# Designing a nanobody against a bacterial plasmid stabilization system protein

Target sequence: MEMKWTSKALSDLARLYEFLAPVNKPAAARAVQALTKAPTILLTNPRIGEQLFQFEPREVRRILVGEYEVRYEIQDSIINVLRLWHNREDR

Starting nanobody, numbered sequentially along the chain: EVQLLESGGGEVQPGGSLRLSCAASGFTFDDSYMHWYRQAPGKQREWVSTILDEGFTIYAESVKGRFTISRDNAKNTLYLQMSSLRAEDTAVYYCARQSVYNPTELVWGQGTLVTVKP

A model of the two together, with the target as the first chain:
Amino acid sequence: MEMKWTSKALSDLARLYEFLAPVNKPAAARAVQALTKAPTILLTNPRIGEQLFQFEPREVRRILVGEYEVRYEIQDSIINVLRLWHNREDR
Amino acid sequence: EVQLLESGGGEVQPGGSLRLSCAASGFTFDDSYMHWYRQAPGKQREWVSTILDEGFTIYAESVKGRFTISRDNAKNTLYLQMSSLRAEDTAVYYCARQSVYNPTELVWGQGTLVTVKP
Repeated sequence: MEMKWTSKALSDLARLYEFLAPVNKPAAARAVQALTKAPTILLTNPRIGEQLFQFEPREVRRILVGEYEVRYEIQDSIINVLRLWHNREDR
Repeated sequence: EVQLLESGGGEVQPGGSLRLSCAASGFTFDDSYMHWYRQAPGKQREWVSTILDEGFTIYAESVKGRFTISRDNAKNTLYLQMSSLRAEDTAVYYCARQSVYNPTELVWGQGTLVTVKP
């Protein structure tokens, strides 16, 4: 299994940092670190996330990381991190 | 050399609580992602919860709000506090280690049996 991040996912990560940093810069840094690291659990068990069937035939899933959601796709031997957002954000 | 030893399993009534422990040795505990997995009879091993090296926690939806993962880096010990236990929580629970430096592999403990009686 190999992991890749879309440009949209990287932009989401930056947006989440910029949202929290004015309120609590150390917490924003820890959240970004956690969101960057947490998807690596998928390398050993890619299908632990809840499947999002509206994306079929693409296998799209999500995991919840604290108050954040990580949406990802499994394609062949690649895990693509697609999107990240906070629970209270509009999707 | 890496050793993970689970304990704290046993029989419990529905709605009851148990605390599992995992004693770790042979690696730098502080630089590891630590996991709990479980395997019910006749089922594949499933992920339960993860705690990152800096303490951030992640839970399977089926256990969120009922289970709490924690770690004590001074004692090289991982914990799982289980509450509101249900029959479907009956399984062998495994501790697992994922190095932050080599994250494609897991090292497994021997497992501890949790039985939730009707």

All structures and outcomes here are computed predictions, and none has been tested by experiment.

## 1. Variant L106I

Leu106, in the binder's CDR3, rests against Thr44 on a target helix. Is the L106I variant predicted to outperform the starting design, our template, at binding?

Prediction: No, it underperforms and is set aside. No reliable bound arrangement emerges, so any explanation is tentative. Isoleucine branches closer to the backbone than leucine and may fit less well against Thr44.

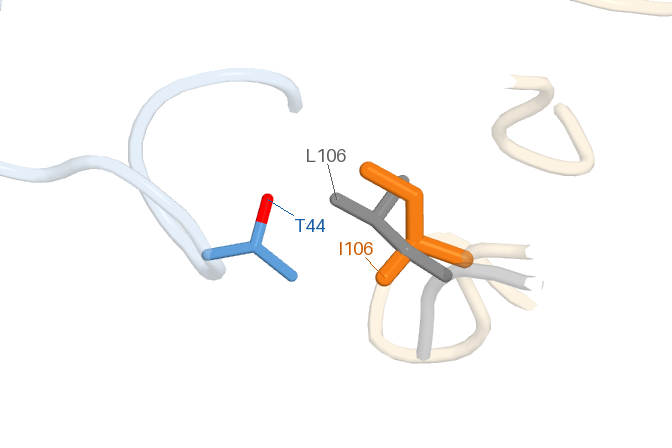
L106I beside target Thr44, with the old side chain in gray, the new one in orange and the target in blue. Dashes in these pictures mark polar contacts in a single prediction; a bond that most other predictions lack is treated as absent in the text.

## 2. Variant L52F

Leu52 in CDR2 packs against the target's helical Ala34. Is L52F likely to make the binder stickier toward the target?

Prediction: No, likely less sticky, so Leu52 stays. The new contacts are uncertain, but a rigid aromatic ring may be too bulky this close to the helix.

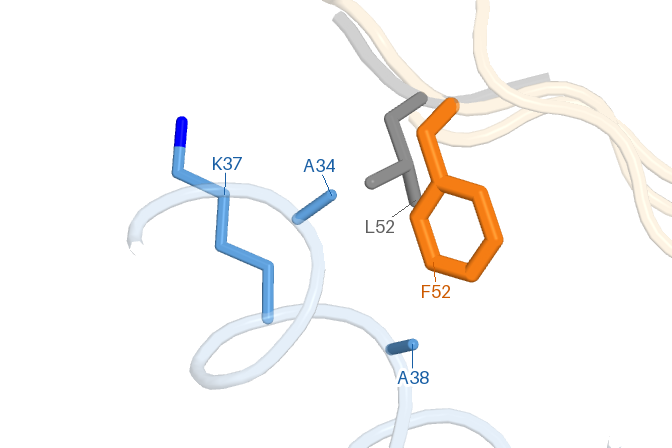
L52F with target Ala34, Lys37 and Ala38.

## 3. Variant Y33K

Tyr33 in CDR1 lies against target Lys37. Is the interaction with the target likely to be reinforced by Y33K?

Prediction: No, likely undermined, and the template is unchanged. The variant cannot be placed with confidence. Lysine plausibly gives up nonpolar packing surface while bringing a positive charge near that of Lys37.

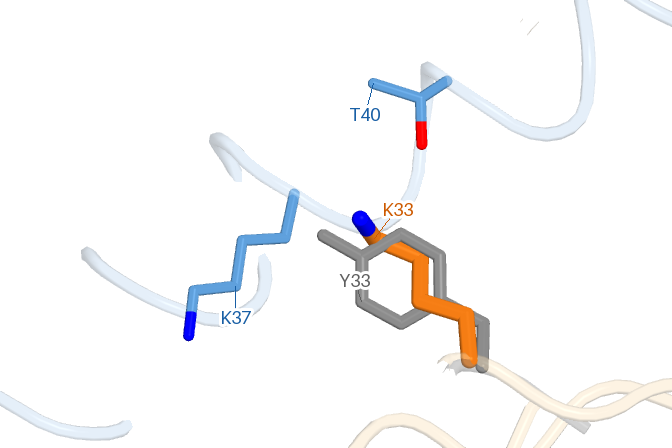
Y33K with target Lys37 and Thr40.

## 4. Variant D53E

Asp53 in CDR2 forms a salt bridge with target Lys37. Is the D53E variant expected to keep, gain or lose binding?

Prediction: It is likely to lose binding, so Asp53 remains. Whether the bridge survives is unclear. Since the charge is preserved, the cost may come from glutamate's extra length and flexibility.

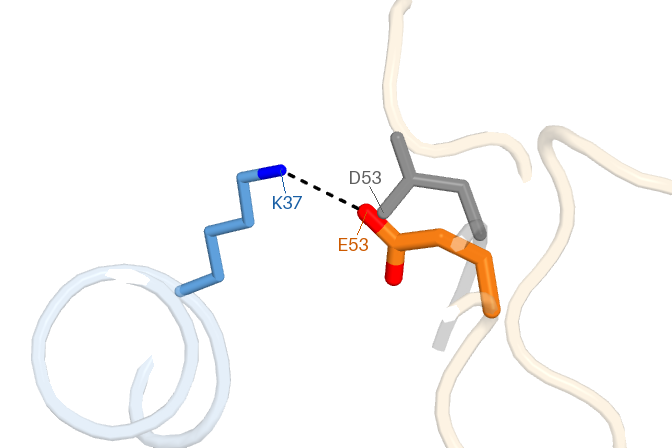
D53E beside target Lys37.

## 5. Variant L106H

The CDR3 residue Leu106 presents a nonpolar surface to target Thr44. Is binding expected to survive L106H intact?

Prediction: No, it weakens, and the change is dropped. The modelled complex is too uncertain to interpret, though a flat, polar imidazole may suit the threonine's methyl group less well than leucine does.

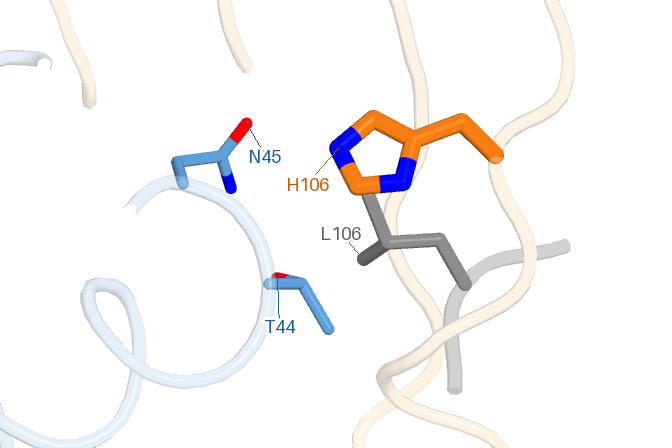
L106H with target Thr44 and Asn45.

## 6. Variant Q98N

Gln98 in CDR3 makes a hydrogen bond to the backbone of target Thr40. Is the Q98N variant predicted to bind better than the template?

Prediction: No, it underperforms, and Gln98 is retained. No dependable contacts can be assigned. Asparagine has the same amide on a shorter arm, which may not reach the target's backbone.

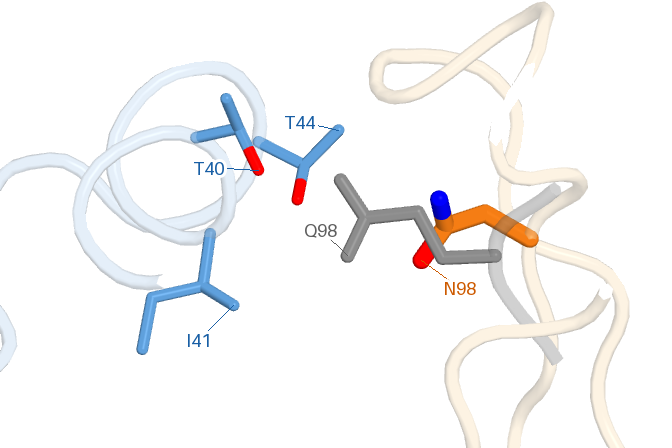
Q98N with target Thr40, Ile41 and Thr44.

## 7. Variant E105Q

Glu105 in CDR3 only grazes target Thr44. Is E105Q, which removes its charge, likely to make the binder stickier?

Prediction: No, likely less sticky, so the template keeps Glu105. The variant's position on the target is unresolved, and the faint original contact does not explain the loss.

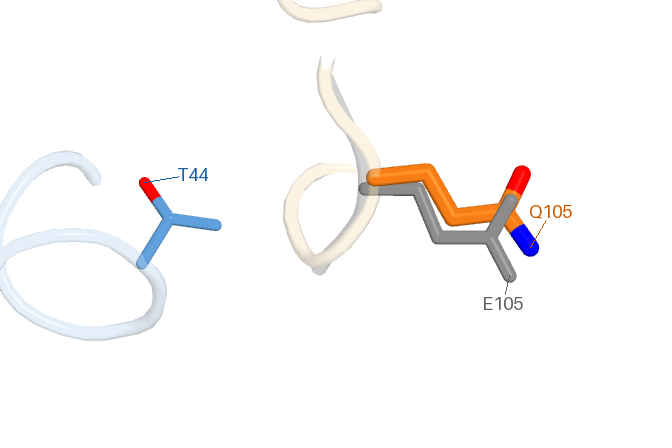
E105Q near target Thr44.

## 8. Variant L106A

L106A trims the CDR3 leucine that touches target Thr44 down to a methyl group. Is this likely to reinforce the interaction?

Prediction: No, the interaction is likely undermined, and Leu106 stays. There is no trustworthy structure to inspect, but alanine is probably too short to preserve the packing.

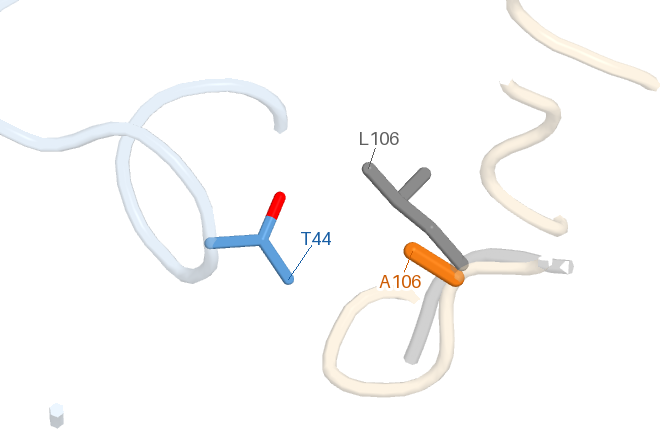
L106A beside target Thr44.

## 9. Variant H35Y

His35 in CDR1 sits against the target's helical Ile41. Should we expect the H35Y variant to keep, gain or lose binding?

Prediction: It is likely to lose binding and is not carried forward. Its binding mode remains uncertain. Tyrosine can pack well with isoleucine in general, but the larger side chain may lack room here.

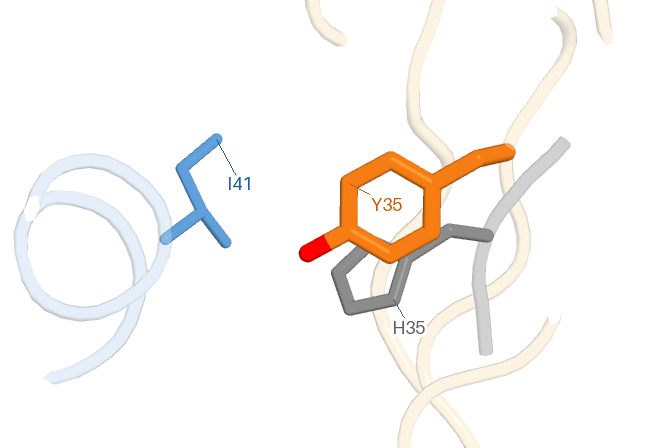
H35Y beside target Ile41.

## 10. Variant Q98W

Q98W puts an indole ring in place of the CDR3 amide that bonds to the backbone of target Thr40. Is binding predicted to survive intact?

Prediction: No, it weakens, leaving the template as it is. No convincing complex is found. Tryptophan can donate a hydrogen bond, but its bulky ring probably cannot reproduce glutamine's geometry.

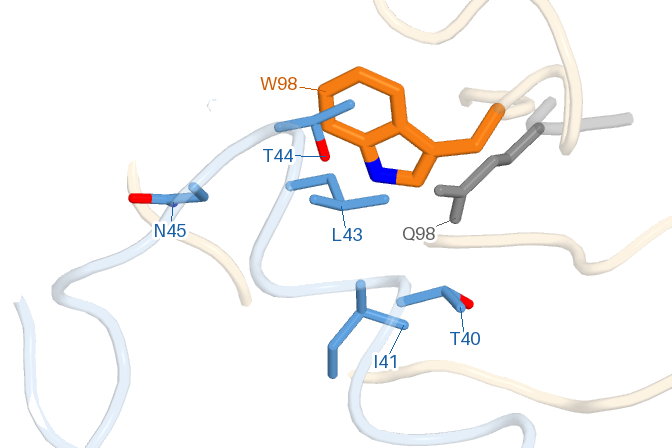
The Q98W variant laid onto the template's pose, with target Thr40, Ile41, Leu43, Thr44 and Asn45.

## 11. Variant L52I

Leu52, the CDR2 neighbour of target Ala34, becomes its isomer in L52I. Is this variant expected to outperform the template at binding?

Prediction: No, it underperforms and is discarded. Its contacts cannot be established. Taken with L52F, the result suggests that this position depends on leucine's shape as well as its hydrophobicity.

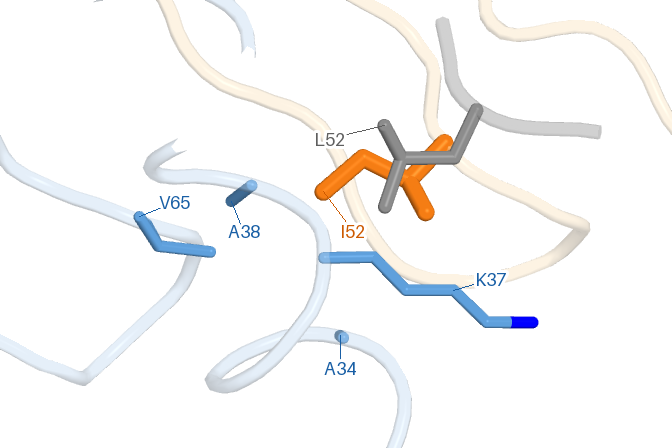
L52I with target Ala34, Lys37, Ala38 and Val65.

## 12. Variant D53W

The carboxylate of Asp53 in CDR2 pairs with target Lys37. Is D53W likely to make the binder stickier?

Prediction: No, likely less sticky, so Asp53 stays. Where the ring would sit is unclear, but it cannot form a salt bridge. Since glutamate also fares worse, both the charge and the short reach of aspartate seem to matter.

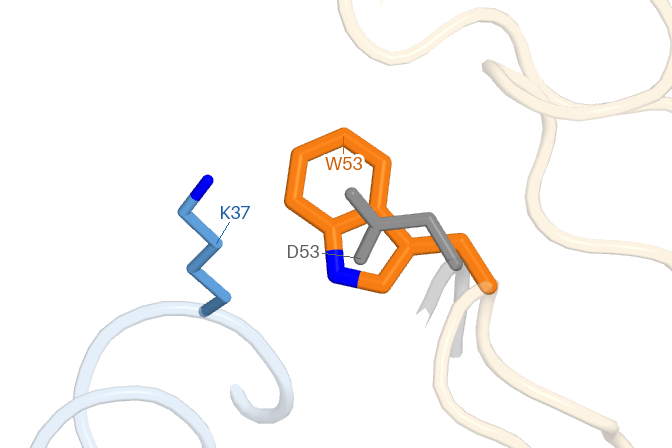
D53W beside target Lys37.

## 13. Variant Q98T

Gln98 reaches from CDR3 to the backbone of target Thr40. Is the interaction likely to be reinforced by Q98T?

Prediction: No, likely undermined, and glutamine remains. The variant finds no well-defined placement. With threonine, asparagine and tryptophan all falling behind, the position appears to favor a polar group on a long, flexible arm.

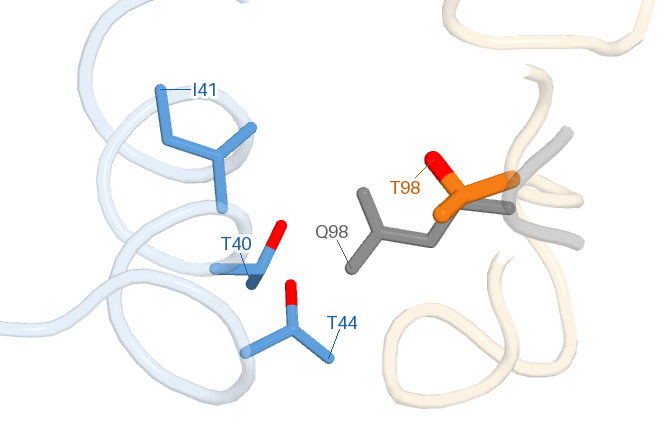
Q98T with target Thr40, Ile41 and Thr44.

## 14. Variant L106T

L106T introduces a hydroxyl where the CDR3 leucine meets target Thr44. Is the variant expected to keep, gain or lose binding?

Prediction: It is likely to lose binding, and the template stands. The bound geometry is again in doubt. Threonine is short, polar and branched near the backbone, so it may combine the drawbacks suspected for alanine, histidine and isoleucine.

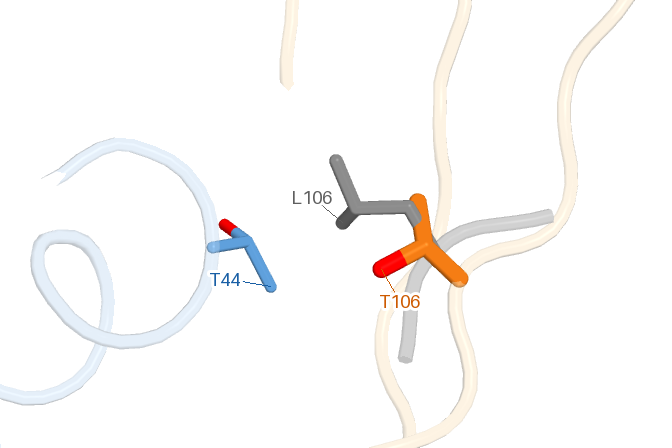
The L106T variant laid onto the template's pose, beside target Thr44.

## 15. Variant Y33E

Y33E places a negative charge where the CDR1 tyrosine leans on target Lys37. Is binding expected to come through intact?

Prediction: No, it weakens, and the change is not kept. The structure is too uncertain to show a salt bridge. Because either charge is unfavorable at position 33, lost nonpolar packing is a likelier explanation than the sign of the charge.

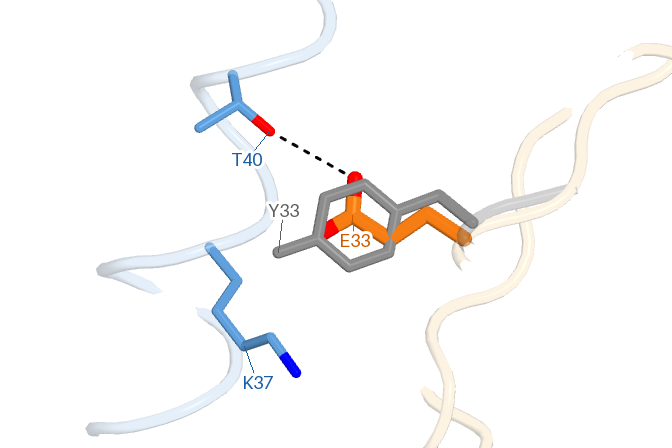
Y33E with target Lys37 and Thr40.

## 16. Variant F56Y

Phe56 in CDR2 touches the target at Ala34 on a helix, Val65 on a strand and Gly66 in a loop. Is the F56Y variant, with its added hydroxyl, predicted to outperform the template at binding?

Prediction: Yes, it outperforms by a wide margin and becomes the new template. Tyr56 keeps the contacts with Ala34 and Val65, leaves Gly66, and now also meets target Arg30, Ala31 and Tyr68. The hydroxyl may let the side chain span more of the partly polar surface between helix and strand while preserving the ring's packing.

Contacts shift elsewhere too. Binder Tyr33 gains hydrogen bonds to target Thr40 and the backbone of Lys37, and packs against Ile41. Binder His35 loses contact with Ile41, as does binder Leu52 with Ala34. Some of the gain may therefore reflect a resettling of the whole interface.

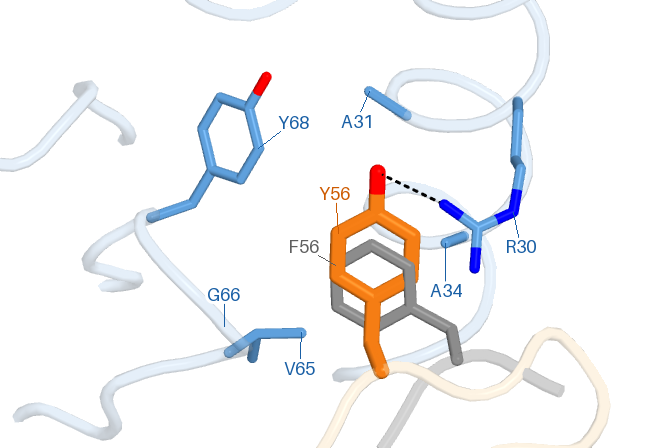
F56Y with target Arg30, Ala31, Ala34, Val65, Gly66 and Tyr68.

## 17. Variant Y33L

In the template carrying F56Y, Tyr33 of CDR1 hydrogen-bonds to target Thr40 and the Lys37 backbone, and rests on Ile41. Is Y33L likely to make the binder stickier?

Prediction: Yes, likely stickier, and Y33L/F56Y becomes the template. Leu33 gives up those hydrogen bonds and packs against Thr40 and Ile41. Binder His35 and Leu52 regain their contacts with target Ile41 and Ala34, respectively, and framework Tyr37 now meets target Asn45.

Binder Ile58 loses its contact with target Leu64, and Gln98 loses a hydrogen bond to the backbone of target Ile41. A potentially repulsive approach between binder Glu61 and target Glu50 also disappears. A compact nonpolar side chain may let its neighbours settle against the helix, outweighing the lost bonds.

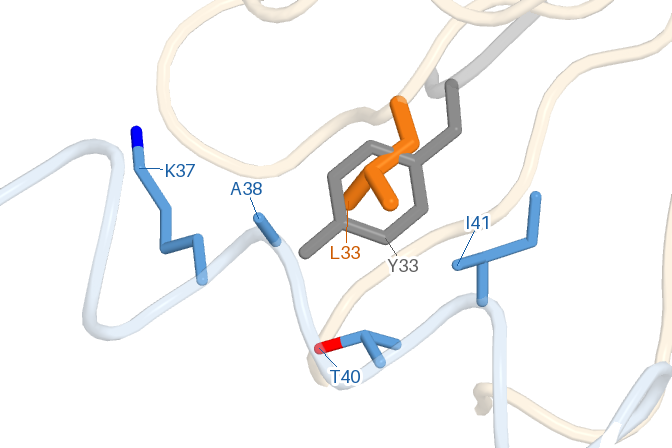
Y33L with target Lys37, Ala38, Thr40 and Ile41.

## 18. Variant L33A

Leu33 in CDR1 now lies against target Thr40 and Ile41. Is the interaction likely to be reinforced by L33A?

Prediction: No, it is likely undermined severely, so Leu33 stays. Ala33 makes no lasting contact with the target, and binder Leu52 loses its contact with target Lys37. Binder Gln98 trades its packing and backbone hydrogen bond at target Thr40 for a bond to that residue's side chain, while binder Thr104 picks up target Leu43. Alanine probably leaves a gap that these new contacts cannot make up for.

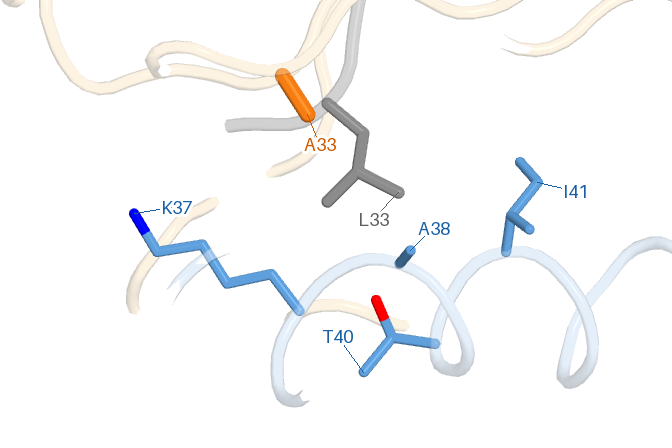
L33A with target Lys37, Ala38, Thr40 and Ile41.

## What this target wants from a binder

The best design is Y33L/F56Y, which has a confidently modelled interface and is predicted to bind far better than the starting nanobody.

Final sequence: EVQLLESGGGEVQPGGSLRLSCAASGFTFDDSLMHWYRQAPGKQREWVSTILDEGYTIYAESVKGRFTISRDNAKNTLYLQMSSLRAEDTAVYYCARQSVYNPTELVWGQGTLVTVKP

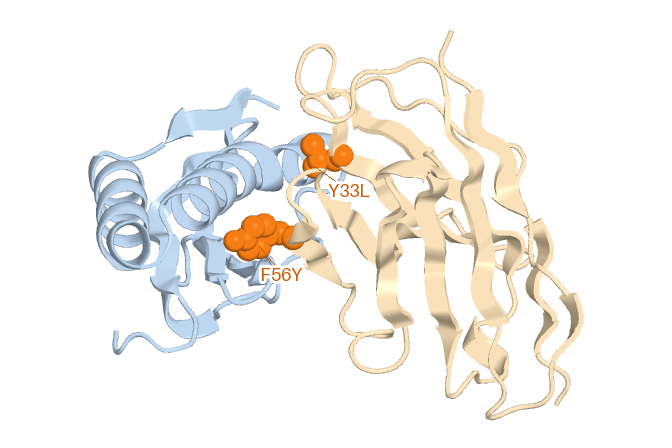
The whole final complex, with the target in pale blue, the binder in pale orange and the side chains changed by Y33L/F56Y as orange spheres.

The predictions favor tyrosine at binder position 56, where it links the target's helical Ala31 and Ala34 with the strand residues Val65 and Tyr68. At position 33 they favor a medium-sized nonpolar side chain against target Thr40 and Ile41. Leucine does better there than tyrosine and far better than alanine, although both comparisons are made only with Tyr56 present.

Around target Lys37, the favored design has salt bridges from binder Asp53 and Glu54, with Leu52 packed against target Ala34, Lys37 and Ala38. Further along, the predictions favor keeping binder His35 on target Ile41, Leu106 on target Thr44, and Gln98 within hydrogen-bonding reach of Thr44 and the Thr40 backbone. Binder Glu105 is also preferred to glutamine, for reasons the contacts do not reveal. Framework Tyr37 meets target Asn45 and framework Trp47 covers target Ile41 and Ile48, but no variant tests these binder residues or Glu54.

The predictions argue against a charge or a very small side chain at binder position 33, larger rings at 35 and 52, and tryptophan at 53 or 98. They also discourage treating similar residues as interchangeable: D53E, Q98N, L52I and L106I each weaken the predicted binding of the starting design, which suggests that this surface is sensitive to side-chain length and branching as well as chemical class.